Mutating a minibinder against a virion structural protein

The starting design was a 77-residue helical minibinder, modelled with one loop and two helices resting against a virion structural protein. Every structure and effect on binding below is a model's prediction, presumably a sensible guess, and none was measured.

Target (possibly one domain of the protein): MTEEIIETTAPGPYFRFANEAAWVTAAKAAGFYVNVTDDEGVESEVLQAYTSAHAIDVIGTLYNDDGVYDEEGEVITPPTVMPGWHVNYLGDLPDGWGDYEVSPESPHRIFA

Starting design: QSFAEWYRNFDRDHAEWVIQFLEENAGVYIGDDVVELLYEVSEMSDEELDELPDKESNIVRALLQHAYREYRRRRRR

The predicted pose of the binder on its target:
């Protein structure tokens, strides 16, 4: 139990957006999306998540707690959801992102 | 917990597999410099790991945690 939950040091600060679309809009405005072309010449726009300057981990749903698990790891009580669309971001702060920053007291990520 | 202590306890074998998986799937862009940093870190002593600039150790941690979460997510489905 503890090893699955203890994602402790330095995941970066948390940022909360109203929803996924709001996150994508903010990330594009900050310049984090890049165009890539595959081997067939098809262009797509992808999140530039990891560079030498920053790391972006799109969490989406963040939880207030881990829930309750029995000794065999089965869920007894599911964790409660924090509202919004969450991202961890490490790097120089983009303009205007101060309004999105949050400091959850007990941030938990649960893998479905 | 120091970065070296965290790194030694992290399941690096599965993270390496998932990093290759992430590079082969077009949803996440990982810069070549970061991929090289991951391989360099894998050869470092505990002292070298703890002497990494915070920016680099934090990026390595974030990427490895992301890769491990994706590995666990896919295994548990």
């Amino acid at each position: 139990m503890t090893e699955e939950i203890i994602e402790t040091t330095a995941p970066g600060p948390y940022f909360r957006f109203a929803n996924e679309a709001a996150w994508v809009t903010a990330a594009k405005a900050a310049g984090f999306y890049v165009n890539v072309t595959d081997d067939e010449g098809v262009e797509s726009e992808v999140l530039q998540a990891y560079t030498s300057a920053h790391a972006i981990d799109v969490i989406g749903t963040l939880y207030n707690d881990d829930g309750v698990y029995d000794e065999e790891g089965e869920v007894i009580t599911p964790p409660t959801v924090m509202p919004g669309w969450h991202v961890n971001y490490l790097g120089d702060l983009p303009d205007g992102w101060g309004d999105y920053e949050v400091s959850p007291e007990s941030p938990h990520r649960i893998f479905a | 917990q120091s970065f070296a202590e965290w790194y030694r306890n992290f399941d690096r074998d599965h993270a390496e597999w998932v990093i290759q998986f992430l590079e082969e799937n077009a949803g996440v862009y990982i810069g070549d410099d970061v991929v090289e940093l991951l391989y360099e870190v894998s050869e470092m002593s505990d002292e070298e790991l703890d002497e990494l600039p915070d920016k680099e150790s934090n990026i390595v941690r974030a990427l490895l945690q992301h890769a491990y979460r994706e590995y666990r997510r896919r295994r548990r489905r």

In the binder's loop, Tyr29 and Gly31 formed backbone hydrogen bonds along the target's Leu47, Ala49 and Tyr50. Binder residues Ile30, Val34, Leu63 and His66 gathered around that tyrosine. Further along helix 5, the binder's Arg69 paired with target Asp57, and its Arg72 and Arg76 with target Glu4.

Mutant 1. Q65K replaced a helix 5 glutamine that grazed target Thr9. Predicted affinity held about level, and the starting design remained the incumbent. Lys65 found no lasting partner, which probably left its charge little to contribute.

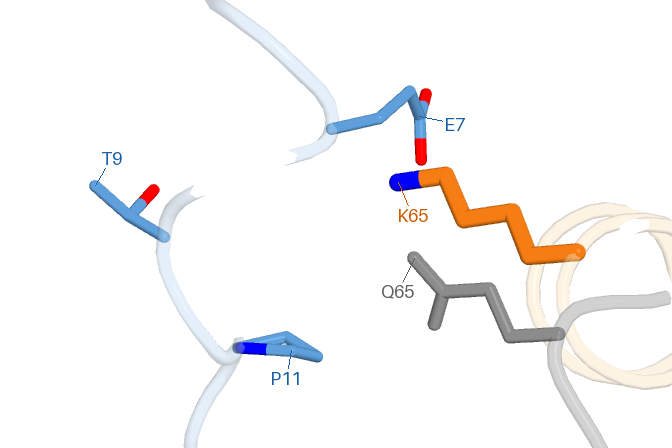
Q65K near target Glu7, Thr9 and Pro11, with the old side chain gray, the new one orange and target residues blue. These views use one predicted model apiece and draw its polar contacts as dashes; the description keeps to bonds found in a majority of the models.

Mutant 2. Q1M+A26P altered the binder's N-terminus and helix 2, at positions without regular target contact. The pair scored about even with the incumbent and was dropped. Neither new side chain engaged the target, though contacts along helix 5 shuffled.

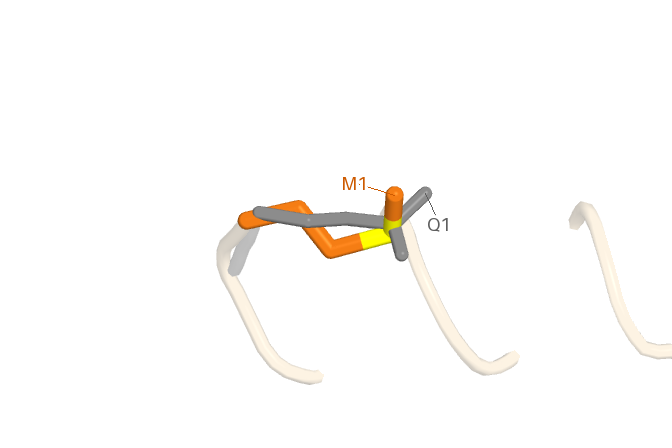
Q1M, with the old binder overlaid on the new pose and no target residue nearby.

Mutant 3. R61S shortened a helix 5 arginine that had no hold on the target. The prediction hardly moved, so the incumbent stayed. Ser61 was equally unengaged, suggesting that this charge was dispensable.

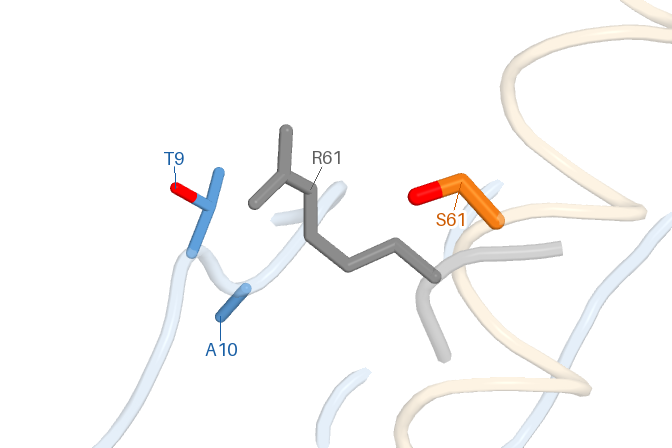
R61S beside target Thr9 and Ala10.

Mutant 4. Q1F put an aromatic ring on the binder's free N-terminus. Predicted affinity was essentially unchanged, and the mutation was not kept. Like glutamine and methionine, phenylalanine apparently lay too far from the target to matter.

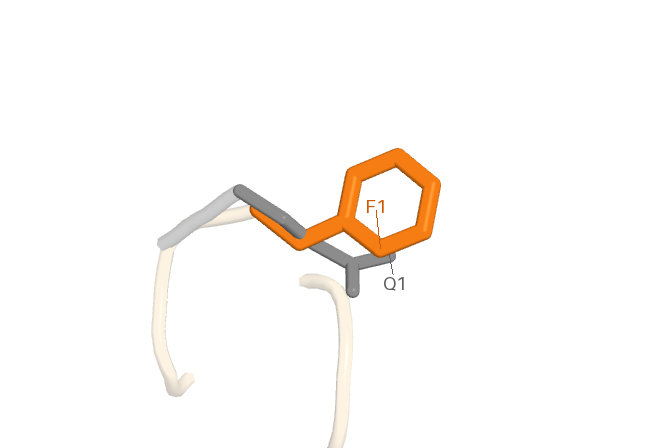
Q1F, with the old binder overlaid on the new pose and no target residue in range.

Mutant 5. V34M+I59S changed Val34 in helix 3, which lay against target Tyr50 and Thr51, and Ile59 in helix 5, which touched target Ser52. Predicted affinity rose sharply, making this the incumbent. Met34 kept valine's partners, while Ser59 hydrogen-bonded to the target backbone at Thr51 and His54. The pose shifted, bringing binder Leu37 onto target Ser52 and binder Lys55 into a salt bridge with target Asp92, while the backbone bond to target Leu47 lapsed. A small hydroxyl side chain may have let the target's loop nestle closer, but neither mutation was tried alone.

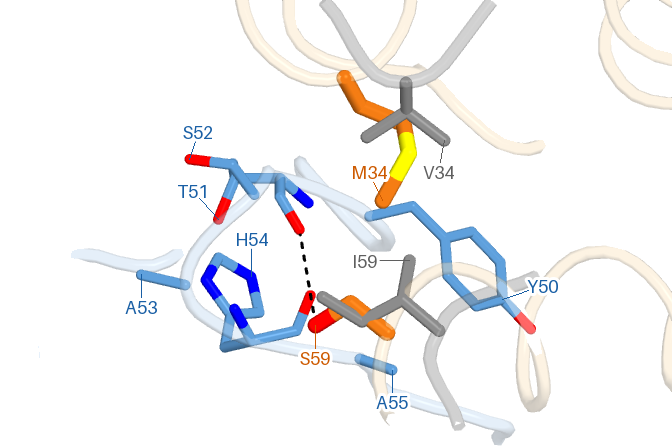
V34M+I59S against the target stretch from Tyr50 to Ala55.

Mutant 6. W6I+F10T removed aromatic rings from helix 1 and the following loop, neither in sustained contact with the target. The mutant came out behind in the prediction. Its new residues were no more engaged, so contacts did not explain the loss; the rings may have supported the binder's fold.

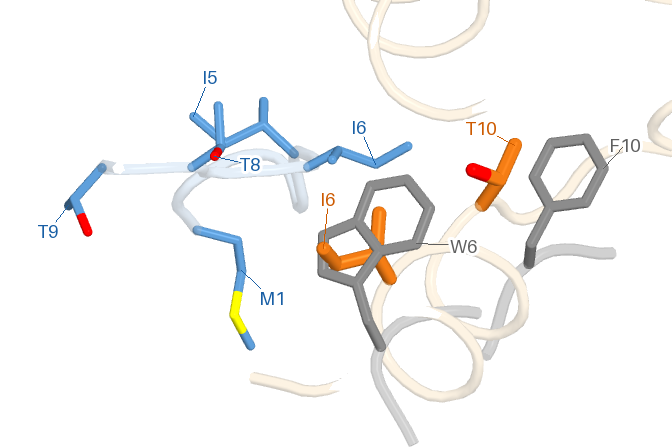
W6I+F10T near target Ile5, Ile6, Thr8 and Thr9.

Mutant 7. K55E+R73K changed both ends of helix 5, where Lys55 paired with target Asp92 and Arg73 leaned on target Phe111. Predicted affinity fell. Lys73 preserved the packing, but Glu55 set a negative charge beside the aspartate. That repulsion seemed the likelier cause, although the mutations were not separated.

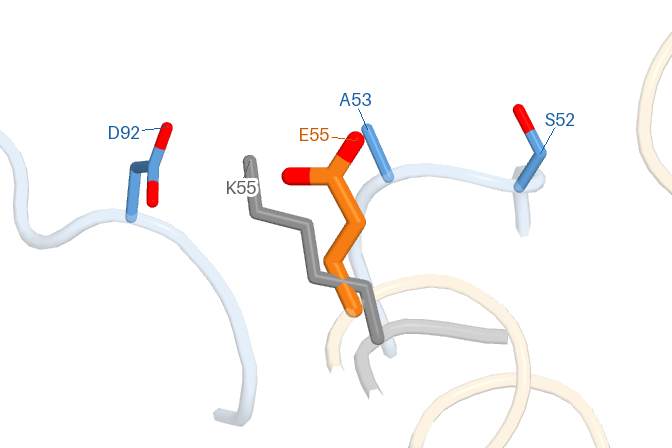
K55E with target Ser52, Ala53 and Asp92.

Mutant 8. F10M exchanged only the binder's loop phenylalanine, which had no consistent target partner. It scored below the incumbent. Met10 had no partner either, so the cost may have arisen in the binder's internal packing.

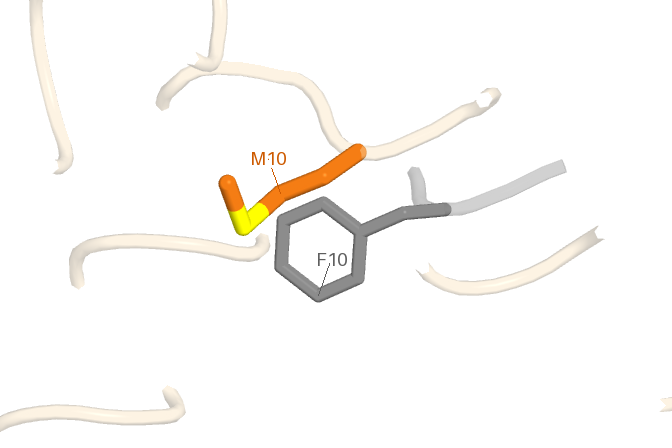
F10M, with the old binder overlaid on the new pose and no target residue close by.

Mutant 9. R69Y replaced the helix 5 arginine that formed a salt bridge with target Asp57 while sitting near target Arg109. Predicted affinity fell. Tyr69 rested on target Phe111 but offered the aspartate no charge. The salt bridge was presumably worth more than relief from the neighbouring positive charge.

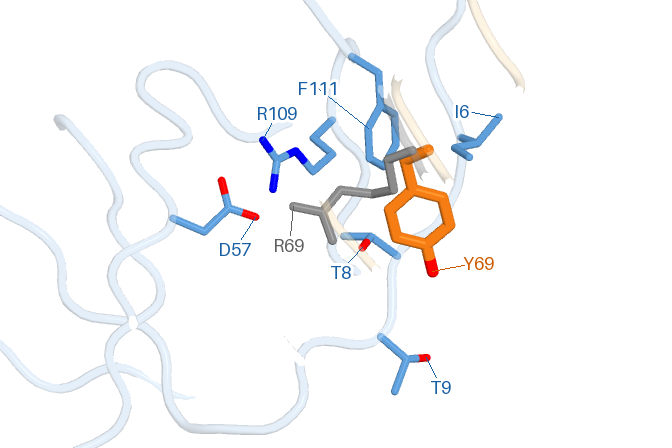
R69Y among target Asp57, Arg109 and Phe111.

Mutant 10. Y29F+N58P altered the loop's Tyr29, which lay across target Val34, Val36, Val46 and Gln48, and Asn58 in helix 5, which brushed target Leu90. The mutant scored far below the incumbent and could not be placed reliably on the target. Proline lacks a backbone amide hydrogen and may have disturbed the helix, though a cost from Phe29 could not be excluded.

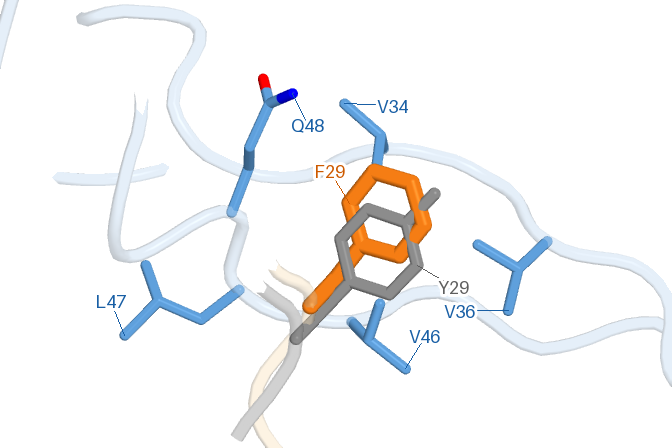
Y29F beside target Val34, Val36, Val46 and Gln48.

Mutant 11. D33A+R73D removed the helix 3 aspartate that hydrogen-bonded to the side chain and backbone of target Ser52, and reversed the charge of the arginine lying on target Phe111. Predicted affinity fell steeply, and no dependable binding arrangement emerged. The missing hydrogen bonds, a new acid near the target's C-terminus, or both could have been responsible.

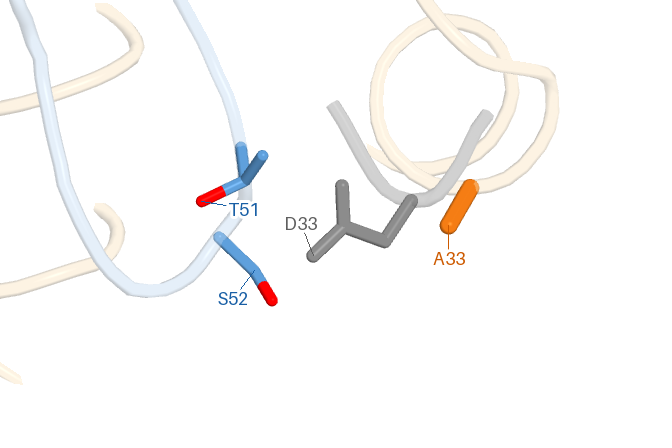
D33A next to target Thr51 and Ser52.

Mutant 12. S59F put a bulky ring in place of the serine bonded to the target backbone at Thr51 and His54. It came out far behind in the prediction. Phe59 spread over target Ser52, Ala53, His54 and Leu90, but the hydrogen bonds were gone. Together with the original isoleucine, this suggested that the site suited a small polar group better than hydrophobic bulk.

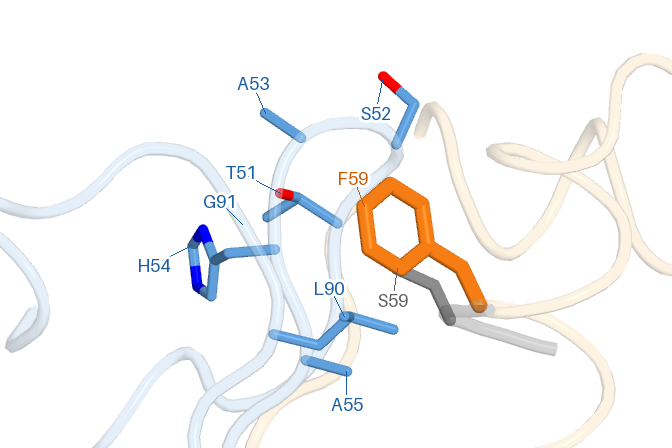
S59F with target Thr51, Ser52, Ala53, His54 and Leu90.

Mutant 13. Q65F made the helix 5 glutamine skimming target Thr9 aromatic. The mutant scored below the incumbent. Phe65 settled against target Ile6, Ala10 and Pro11, and binder Asn9, Phe10 and Ala62 also reached that N-terminal stretch. The added contacts gave no clear explanation for the decline.

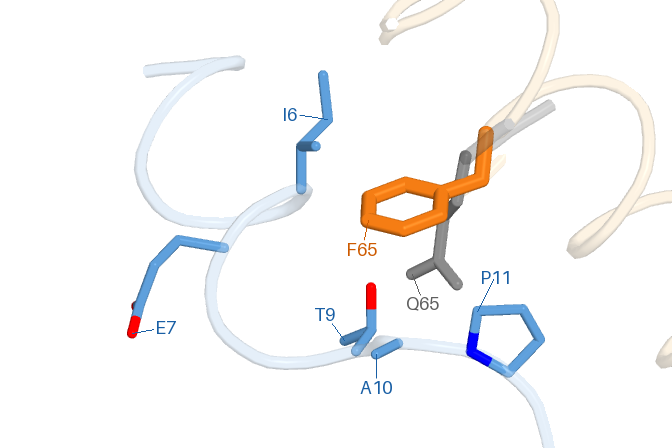
Q65F near target Ile6, Thr9, Ala10 and Pro11.

Mutant 14. D33P changed only the helix 3 aspartate that touched target Thr51 and hydrogen-bonded to target Ser52. Predicted affinity fell a long way, and the binder's placement became uncertain. Both replacements of Asp33 had removed its carboxylate, pointing to those bonds as an anchor, although proline could also have distorted the backbone.

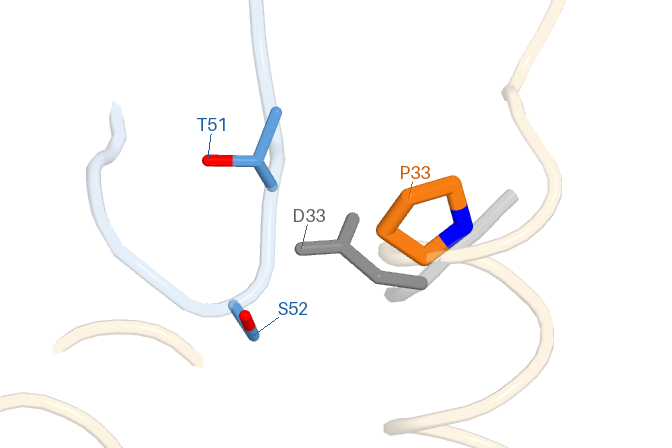
D33P, overlaid on the earlier design's pose, with target Thr51 and Ser52.

Mutant 15. H66R replaced the helix 5 histidine that pressed against target Tyr50 and hydrogen-bonded to it. The mutant came out ahead in the prediction and became the incumbent. Arg66 kept the packing and traded the hydrogen bond for a salt bridge with target Asp57. Its longer reach and positive charge probably suited this acidic spot.

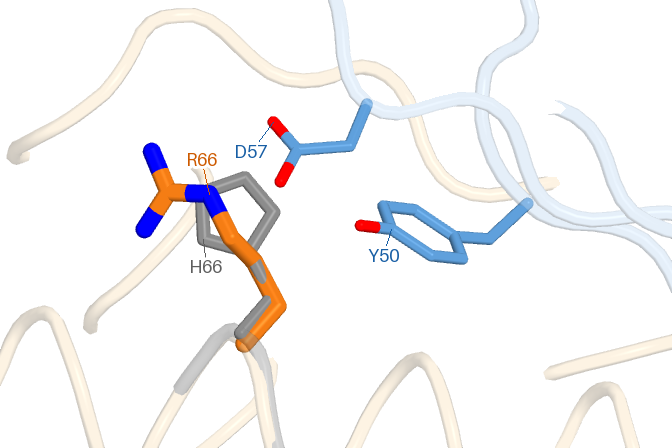
H66R with target Tyr50 and Asp57, the old binder overlaid on the new pose.

Mutant 16. Y29Q exchanged the loop tyrosine that covered target Val34, Val36, Val46 and Gln48 and paired its backbone with target Ala49. Predicted affinity rose, and the mutation was carried forward. Gln29 let go of target Val36, but hydrogen-bonded to target Gln48 and regained the backbone bond to target Leu47. Elsewhere, binder Arg72 paired with target Glu7. The slimmer polar side chain may have helped the two backbones align.

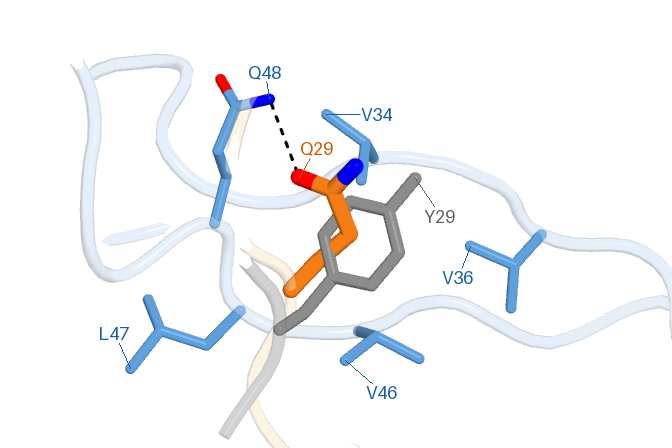
Y29Q alongside target Val34, Val36, Val46, Leu47 and Gln48.

Mutant 17. R76A trimmed an arginine near the end of helix 5 that rested on target Ile5. It scored below the incumbent and was discarded. Ala76 no longer reached the target, and the binder lost the bridge from Arg72 to target Glu7, along with packing by Arg66 and Arg73. The long side chain may have steadied this end of the helix.

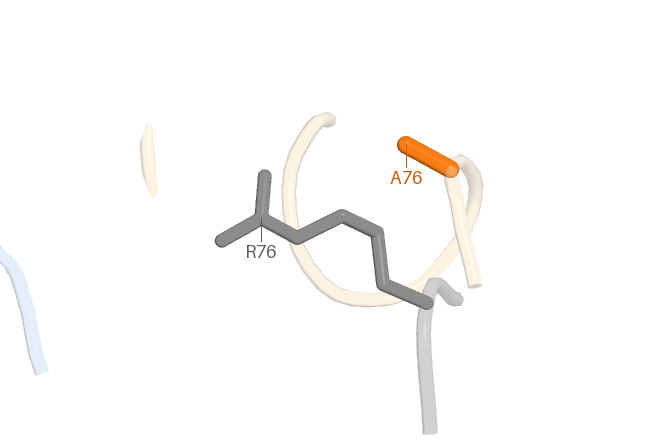
R76A, with the old binder overlaid on the new pose and no target residue near enough to draw.

The best design was mutant 16, carrying Y29Q+V34M+I59S+H66R. Its modelled interface was confident, and its predicted affinity stood far above that of the start.

Final design: QSFAEWYRNFDRDHAEWVIQFLEENAGVQIGDDMVELLYEVSEMSDEELDELPDKESNSVRALLQRAYREYRRRRRR

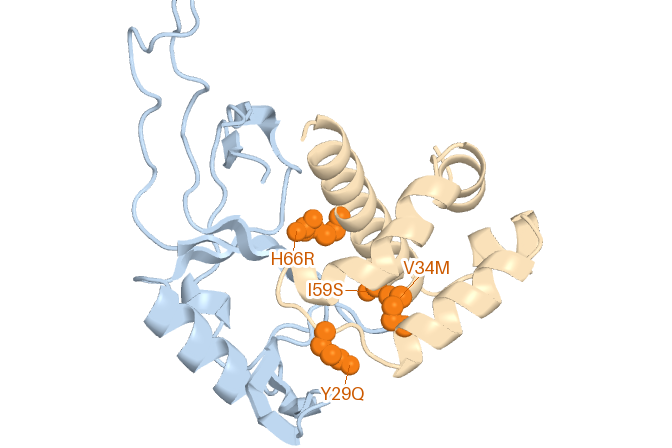
The final complex, with the target pale blue, the binder pale orange and the mutated side chains as orange spheres.

The predictions favored a binder that met the target's Leu47 to His54 stretch with hydrogen bonds: backbone pairing from binder positions 29 and 31, glutamine at 29, aspartate at 33 and a small serine at 59. Hydrophobic binder side chains at 30, 34 and 63 surrounded target Tyr50. Along helix 5, the predictions favored long, positively charged residues, with Lys55 facing target Asp92, Arg69 facing target Asp57 and Arg76 lying on target Ile5. Arginine was also preferred at binder position 66, though only its packing on target Tyr50 persisted in the final model.

The predictions went against bulk at binder position 59, phenylalanine at 65, and loss of the binder's Asp33, Arg69, Arg76 or Phe10. An acid at 55 and proline at 58 also looked worth avoiding, though each was tried only beside another mutation. On this target, well-placed hydrogen bonds and complementary charges did more for predicted affinity than added aromatic surface.